The target is the valyl-tRNA synthetase tRNA-binding arm domain-containing protein from Strongyloidea.

Target sequence: MTPRSMKQVTTGPRQPIAAVFKANAAITPQEQLQKKIDKIKLKLTEIAKLEERINSGDIIPLPNQVAKVNRKTEYENEIEKLTEEMEKL

Starting nanobody, numbered sequentially along the chain: QVQLVESGGGLVQAGGSLRLSCAASGFTVSDYGIHWYRQAPGKEREWVAAILSGEGETHYADSVKGRFTISRDNAKNTVYLQMNSLKPEDTAVYYCNVFMRDSSGLLRDYWGQGTQVTVSS

This is the structural model for those sequences.
Amino acid sequence: MTPRSMKQVTTGPRQPIAAVFKANAAITPQEQLQKKIDKIKLKLTEIAKLEERINSGDIIPLPNQVAKVNRKTEYENEIEKLTEEMEKL
Amino acid sequence: QVQLVESGGGLVQAGGSLRLSCAASGFTVSDYGIHWYRQAPGKEREWVAAILSGEGETHYADSVKGRFTISRDNAKNTVYLQMNSLKPEDTAVYYCNVFMRDSSGLLRDYWGQGTQVTVSS
């Protein structure tokens, strides 16, 4: 567990408040892992859309698009790994 | 196991007609887009036509629009290419094609053996 780093940031003439503190706090380990997971979920969404178009025949995939779709299992495994890491925090 | 088998090619005079068949096994043709390609000697394989999954929307290369018609018979699990007003430029081996995941889960293309169409002037 990483100690939380604190900086206060104000927008205009206001006193420092816990809400401002939270908005400007360093990213926690849980937030870092969730950001990685969210990026990979976005990749999986892109893969799903591309595969649907390929399966329907709407597009003829280029070799790099076939390779992109075939990374699905790799991304699923990475989400599983990151989820296990988050559960240990 | 996924298999595509083309048939119906032959020798025909310019202005004539042929109907090609693509018999599929190992999958349901209406679940996937099926494409026709052709390859003339010394040339790259070129896309000709497609019939999409589901309702069967059709698409054609500009060079064949108005002359070729792709269709599907779901009961026979077969896709057809009706070729009318044939020109010597249509001479090629014709292939049907589908993309789907193999038994290992990897997306790949499947092709038939091809059927030769020869259009004499």

Every structure and binding effect described here is a computer prediction, not a measurement.

What happens when the first trial makes the change L107E in the nanobody's CDR3?

Prediction: Affinity is expected to fall sharply. L107 rests against the target's I54, V66 and V69, and its backbone hydrogen-bonds to the target's N70. With glutamate, no reliable complex is modelled, probably because a charge is costly to bury in this hydrophobic patch. The starting sequence remains the working design.

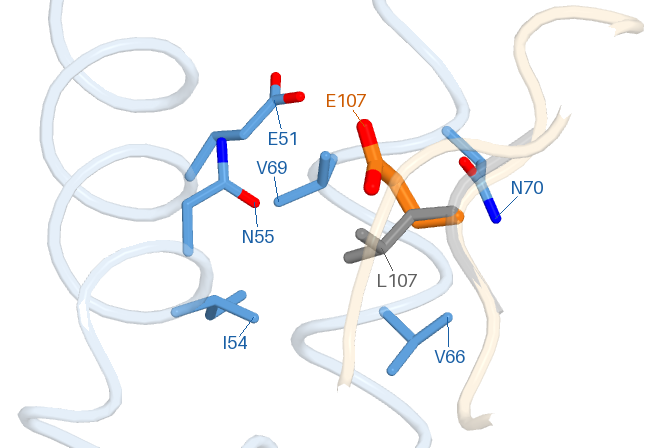
L107E, overlaid on the earlier pose near target I54, V66 and V69, with the old side chain gray, the new one orange and target residues blue. In every panel, a dashed line is a polar contact in that particular model; a bond that most other predictions lack is treated as absent in the text.

How does L52R, in CDR2, compare?

Prediction: The modelled interface improves. The leucine lay against target G57 and D58, while the arginine keeps the D58 contact and adds a salt bridge to it. That pairing seems to outweigh two lost hydrogen bonds, from binder G33 to target S56 and from binder H35 to target G57. L52R joins the working design.

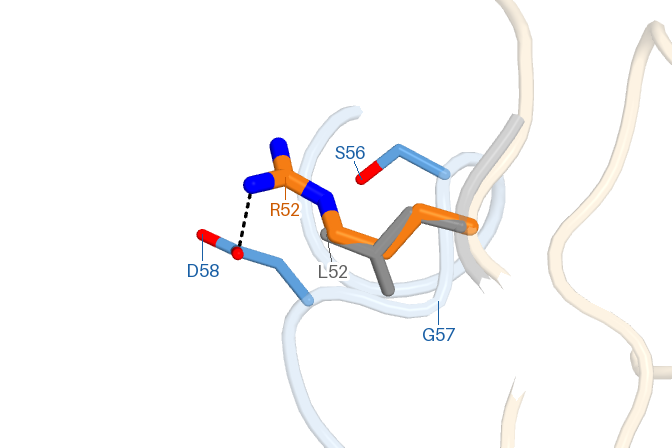
L52R beside target S56, G57 and D58.

What do F99R, G105Y and L107F do together in CDR3?

Prediction: The variant ranks far worse and is dropped. Binder F99 covered target I54 and P61, L107 covered I54 and V69, and G105 only grazed N70. No dependable pose remains. Arginine on a nonpolar surface is a plausible cause, but crowding by the new rings could also contribute.

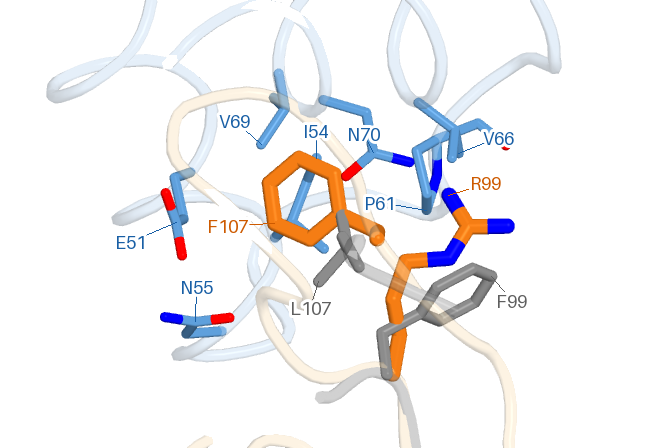
L107F and F99R, overlaid on the earlier pose near target I54, P61, V66 and V69.

And Y32F in CDR1, with F99W and G105L in CDR3?

Prediction: This is expected to be a stronger binder, and all three changes are kept. Binder position 32 still touches target N55, and 105 still just brushes N70. W99 retains target I54 and P61 and also reaches V66. Wider hydrophobic coverage may explain the gain, though the trial does not isolate it.

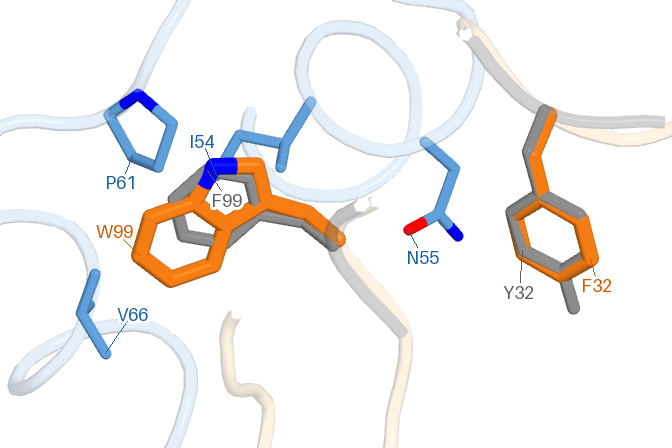
F99W and Y32F with target I54, N55, P61 and V66.

Where does S53R in CDR2, paired with L107K, leave the design?

Prediction: The pair is predicted to weaken binding greatly, so neither is retained. Binder S53 sat against target S56, with a hydrogen bond between their backbones, and the variant cannot be placed with confidence. Arginine may be too large there, and lysine, like glutamate earlier, would bring charge to target I54 and V69.

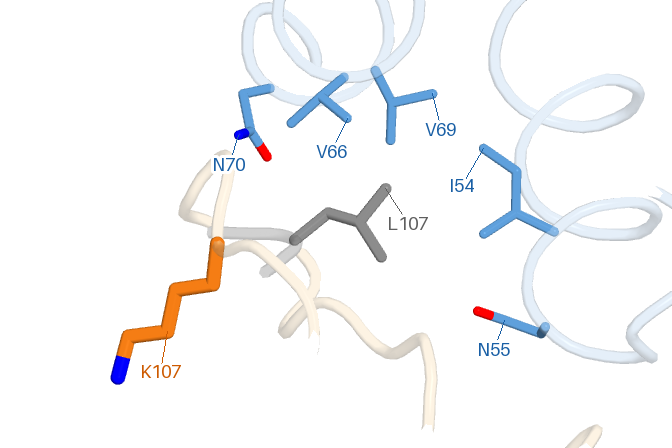
L107K, overlaid on the earlier pose near target I54, V66 and V69.

What follows from F32I with the CDR3 change R101Y?

Prediction: The design ranks worse, and both changes are set aside. Binder I32 keeps the contact with target N55. R101 formed a salt bridge with target E51 and a hydrogen bond to the backbone of V69. Tyrosine touches both residues and hydrogen-bonds to E51, but loses those two original bonds. That loss probably outweighs removing a positive charge near target K72.

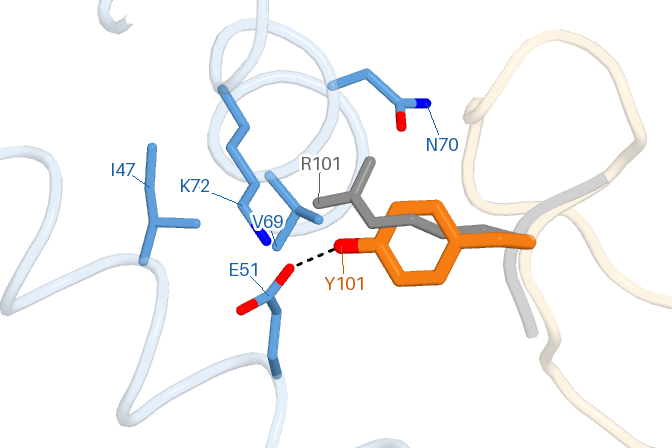
R101Y with target E51, V69 and K72.

How do H35Y, M100K and L107G fare as a set?

Prediction: The modelled interface deteriorates severely, and the working design stands. Binder H35 contacted target I60, while M100 only skimmed N55. Glycine at 107 removes the side chain covering target I54 and V69, which could explain why no credible pose emerges, although the other changes may share responsibility.

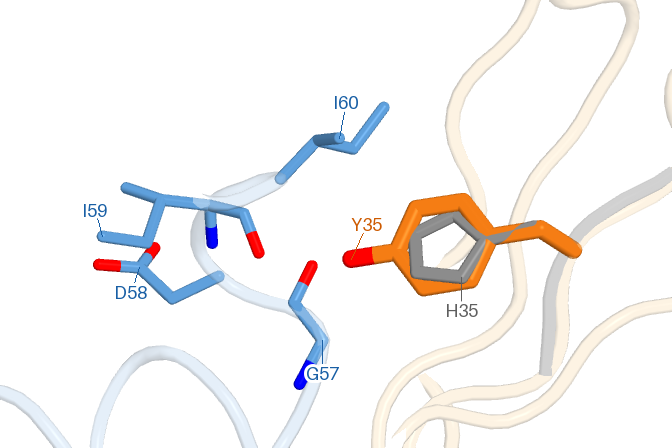
H35Y, overlaid on the earlier pose near target G57, D58 and I60.

What about the nanobody changes E57G in CDR2 and D109P in CDR3?

Prediction: Computed affinity increases, and both are carried forward. Neither position contacts the target consistently, before or after, so the contacts do not explain the gain. Altered loop shape or the removal of two negative charges might be involved.

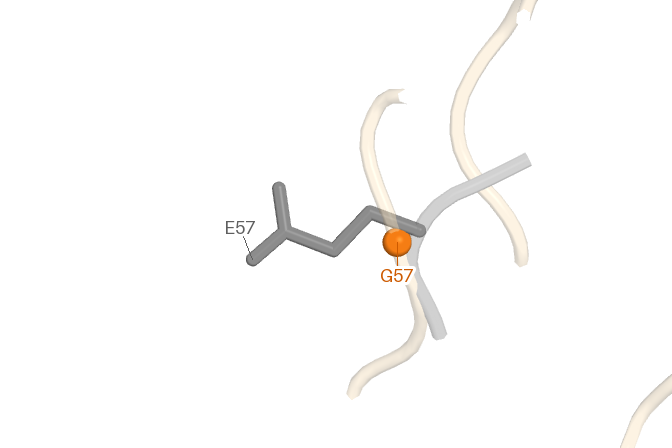
The binder's E57G, with no target residue close enough to draw.

Now take S53T with W99D: what is the effect?

Prediction: The result is expected to be a much weaker binder and is discarded. Binder T53 preserves the serine's contacts with target S56. D99, however, touches only target P61, giving up I54 and V66, and binder F32 loses target N55. Trading a broad ring for a short, charged side chain is the likelier cause.

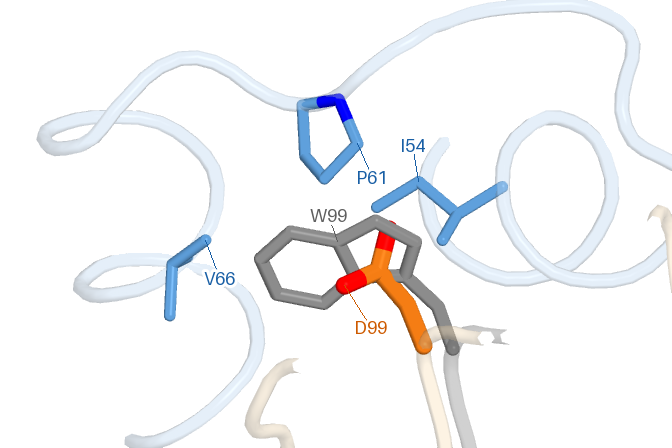
W99D with target I54, P61 and V66.

What does G33R do on its own in CDR1?

Prediction: Modelled affinity decreases steeply, so glycine stays. Binder G33 hydrogen-bonds to target N55, backbone to backbone, and with arginine no trustworthy pose is found. Such a close approach probably leaves little room for a side chain.

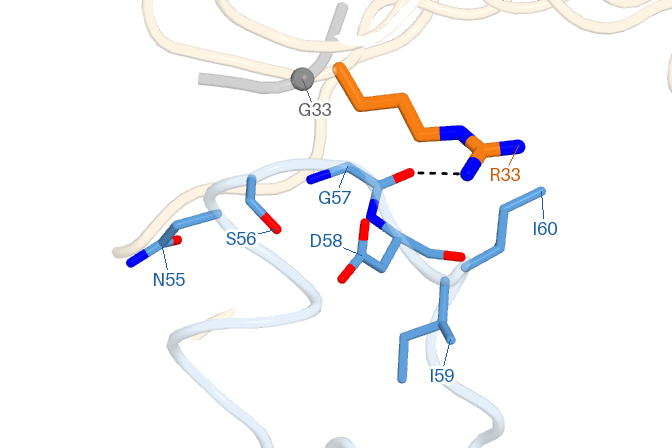
G33R near target N55, S56, G57 and D58.

How does the combination D31F, R52Y and R101H perform?

Prediction: It ranks far below the working design and is not adopted. Binder F31, like the aspartate, hardly meets target N55. Y52 lies against target G57 and D58, and H101 hydrogen-bonds to E51. Yet both salt bridges are gone, along with the bond to target V69's backbone, suggesting that neutral contacts replace these arginines poorly.

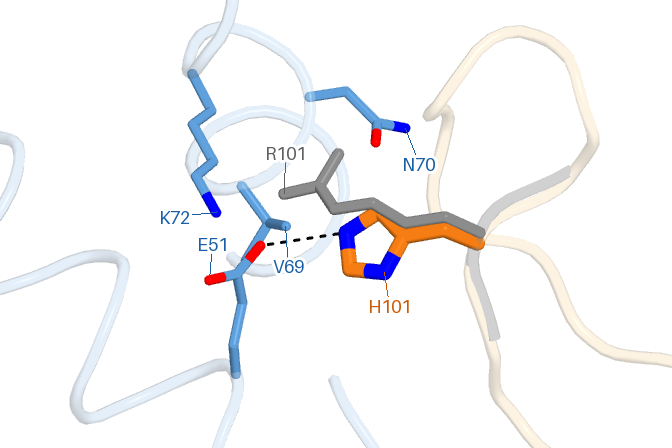
R101H with target E51, V69 and K72.

Suppose the changes are G33L, R52G and L106S, one in each CDR: what then?

Prediction: They are predicted to weaken binding drastically, and none is kept. The model settles on no convincing complex. Leucine may crowd the backbone approach to target N55, glycine cannot form a salt bridge with D58, and serine offers less surface to N70. Their separate effects are unknown.

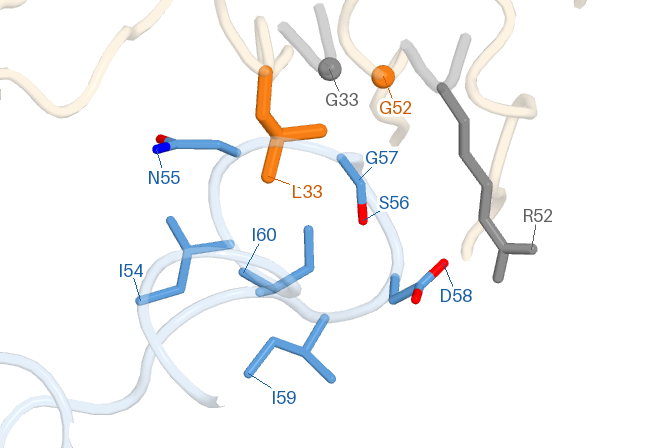
G33L and R52G near target N55, S56, G57 and D58.

What does L106Y do by itself?

Prediction: Expected affinity is essentially unchanged, and the working design keeps leucine. Tyrosine leans on target N70 as leucine did, while binder H35 loses its contact with target I60. The ring finds no new partner, which may be why its extra size brings no gain.

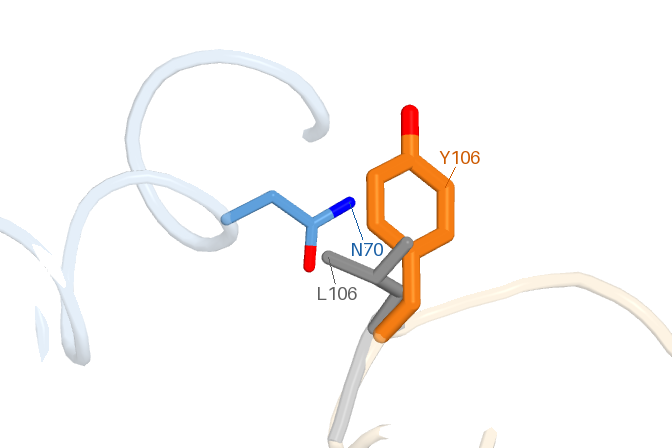
L106Y beside target N70.

And the single change G33K?

Prediction: The modelled interface deteriorates greatly, so the change is rejected. As with arginine, no reliable pose is left to support the backbone bond to target N55. Lysine's flexibility apparently does not make up for the space it needs.

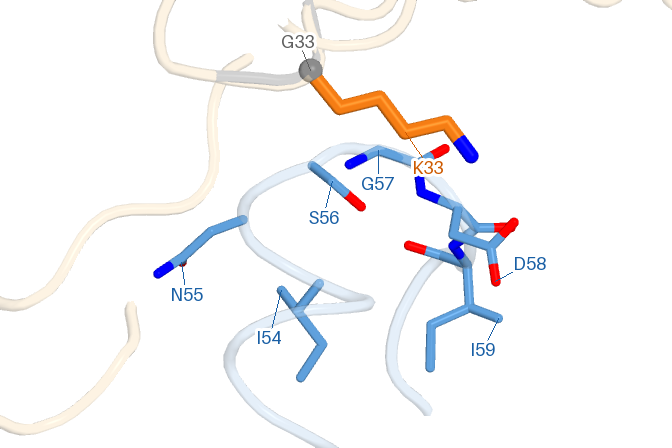
G33K, overlaid on the earlier pose near target N55, S56 and G57.

What comes of F32L, L106Q and L107Q together?

Prediction: The variant ranks about level with the working design and does not replace it. Binder L32 and Q106 keep their contacts with target N55 and N70, respectively, though H35 loses I60. Q107 retains target I54, V69 and the backbone bond to N70, and adds hydrogen bonds to E51 and N55. Position 107 can evidently accept a polar side chain, perhaps because glutamine is uncharged and finds partners for its amide.

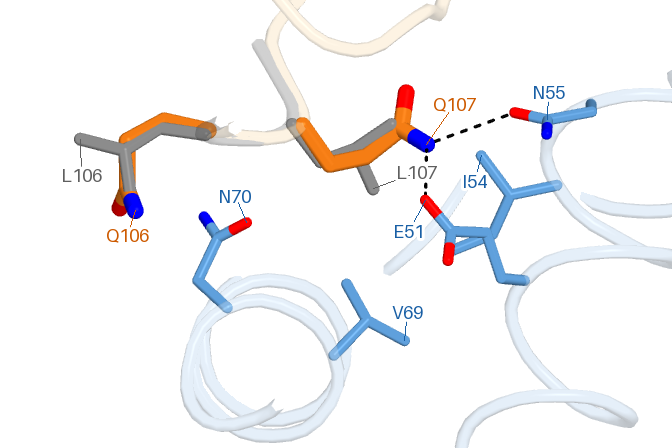
L107Q and L106Q with target E51, I54, N55, V69 and N70.

How does F32L behave alone?

Prediction: Computed affinity holds roughly steady, and phenylalanine stays. Leucine meets target N55 as the ring did, so this contact does not appear to require an aromatic residue.

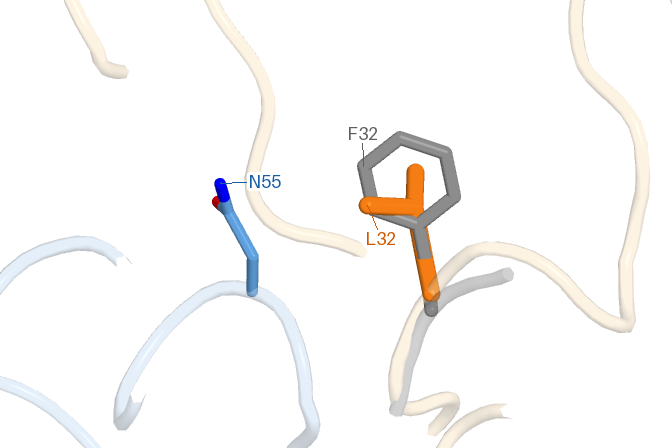
F32L beside target N55.

What is the effect of G33Q with R101H?

Prediction: This is expected to be a far weaker binder, with no well-defined pose, and it is not taken forward. Histidine gives up the charge that pairs with target E51, but an earlier variant containing H101 still docked. Suspicion therefore leans toward glutamine at 33, where even a neutral side chain may obstruct the approach to target N55.

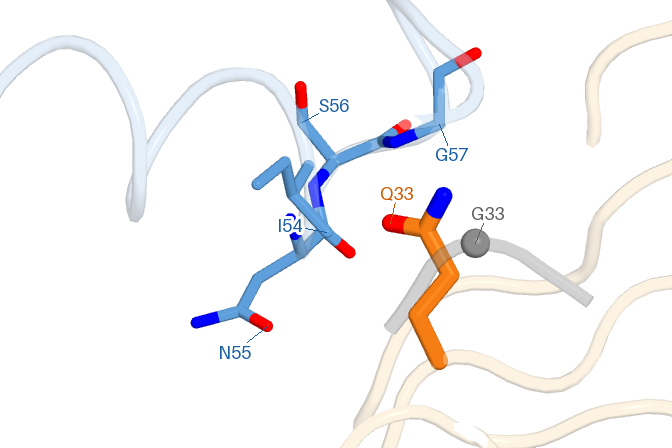
G33Q near target I54, N55, S56 and G57.

The best design overall carries Y32F, L52R, E57G, F99W, G105L and D109P. It ranks far better than the start, and its interface is predicted with confidence.

Final sequence: QVQLVESGGGLVQAGGSLRLSCAASGFTVSDFGIHWYRQAPGKEREWVAAIRSGEGGTHYADSVKGRFTISRDNAKNTVYLQMNSLKPEDTAVYYCNVWMRDSSLLLRPYWGQGTQVTVSS

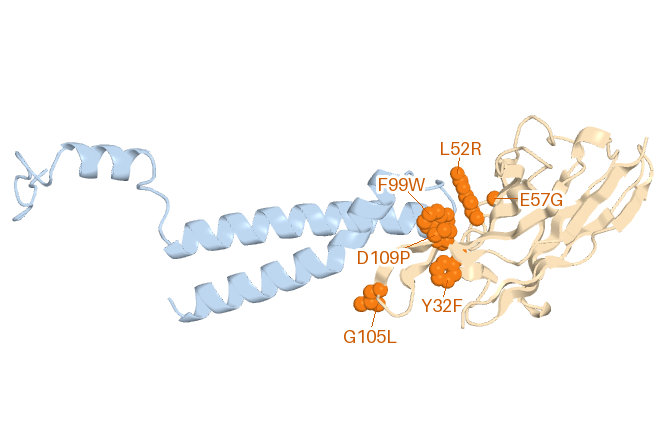
The final complex, with the target pale blue, the binder pale orange and the side chains that differ from the start as orange spheres.

What, then, does this target want from a binder? The predictions favor covering its hydrophobic patch, with a large aromatic at binder position 99 over target I54, P61 and V66, and leucine at 107 over I54 and V69. Glutamine at 107 appears tolerated, but every variant with a charge at either position ranks far worse. They also favor arginines at binder positions 52 and 101, paired with the target's acidic D58 and E51.

Close backbone contacts complete the modelled site: binder G33 meets target N55, and S53 meets S56, where threonine keeps the same contacts. Binder H35 and W47 rest on target I60. Position 32 accepts phenylalanine or leucine against target N55, and 106 tolerates varied side chains against N70. Away from the contacts, binder G57 and P109 are favored as a pair, for reasons that remain unclear. Above all, the predictions argue against replacing glycine at 33, putting charge on the hydrophobic patch or giving up the salt bridges.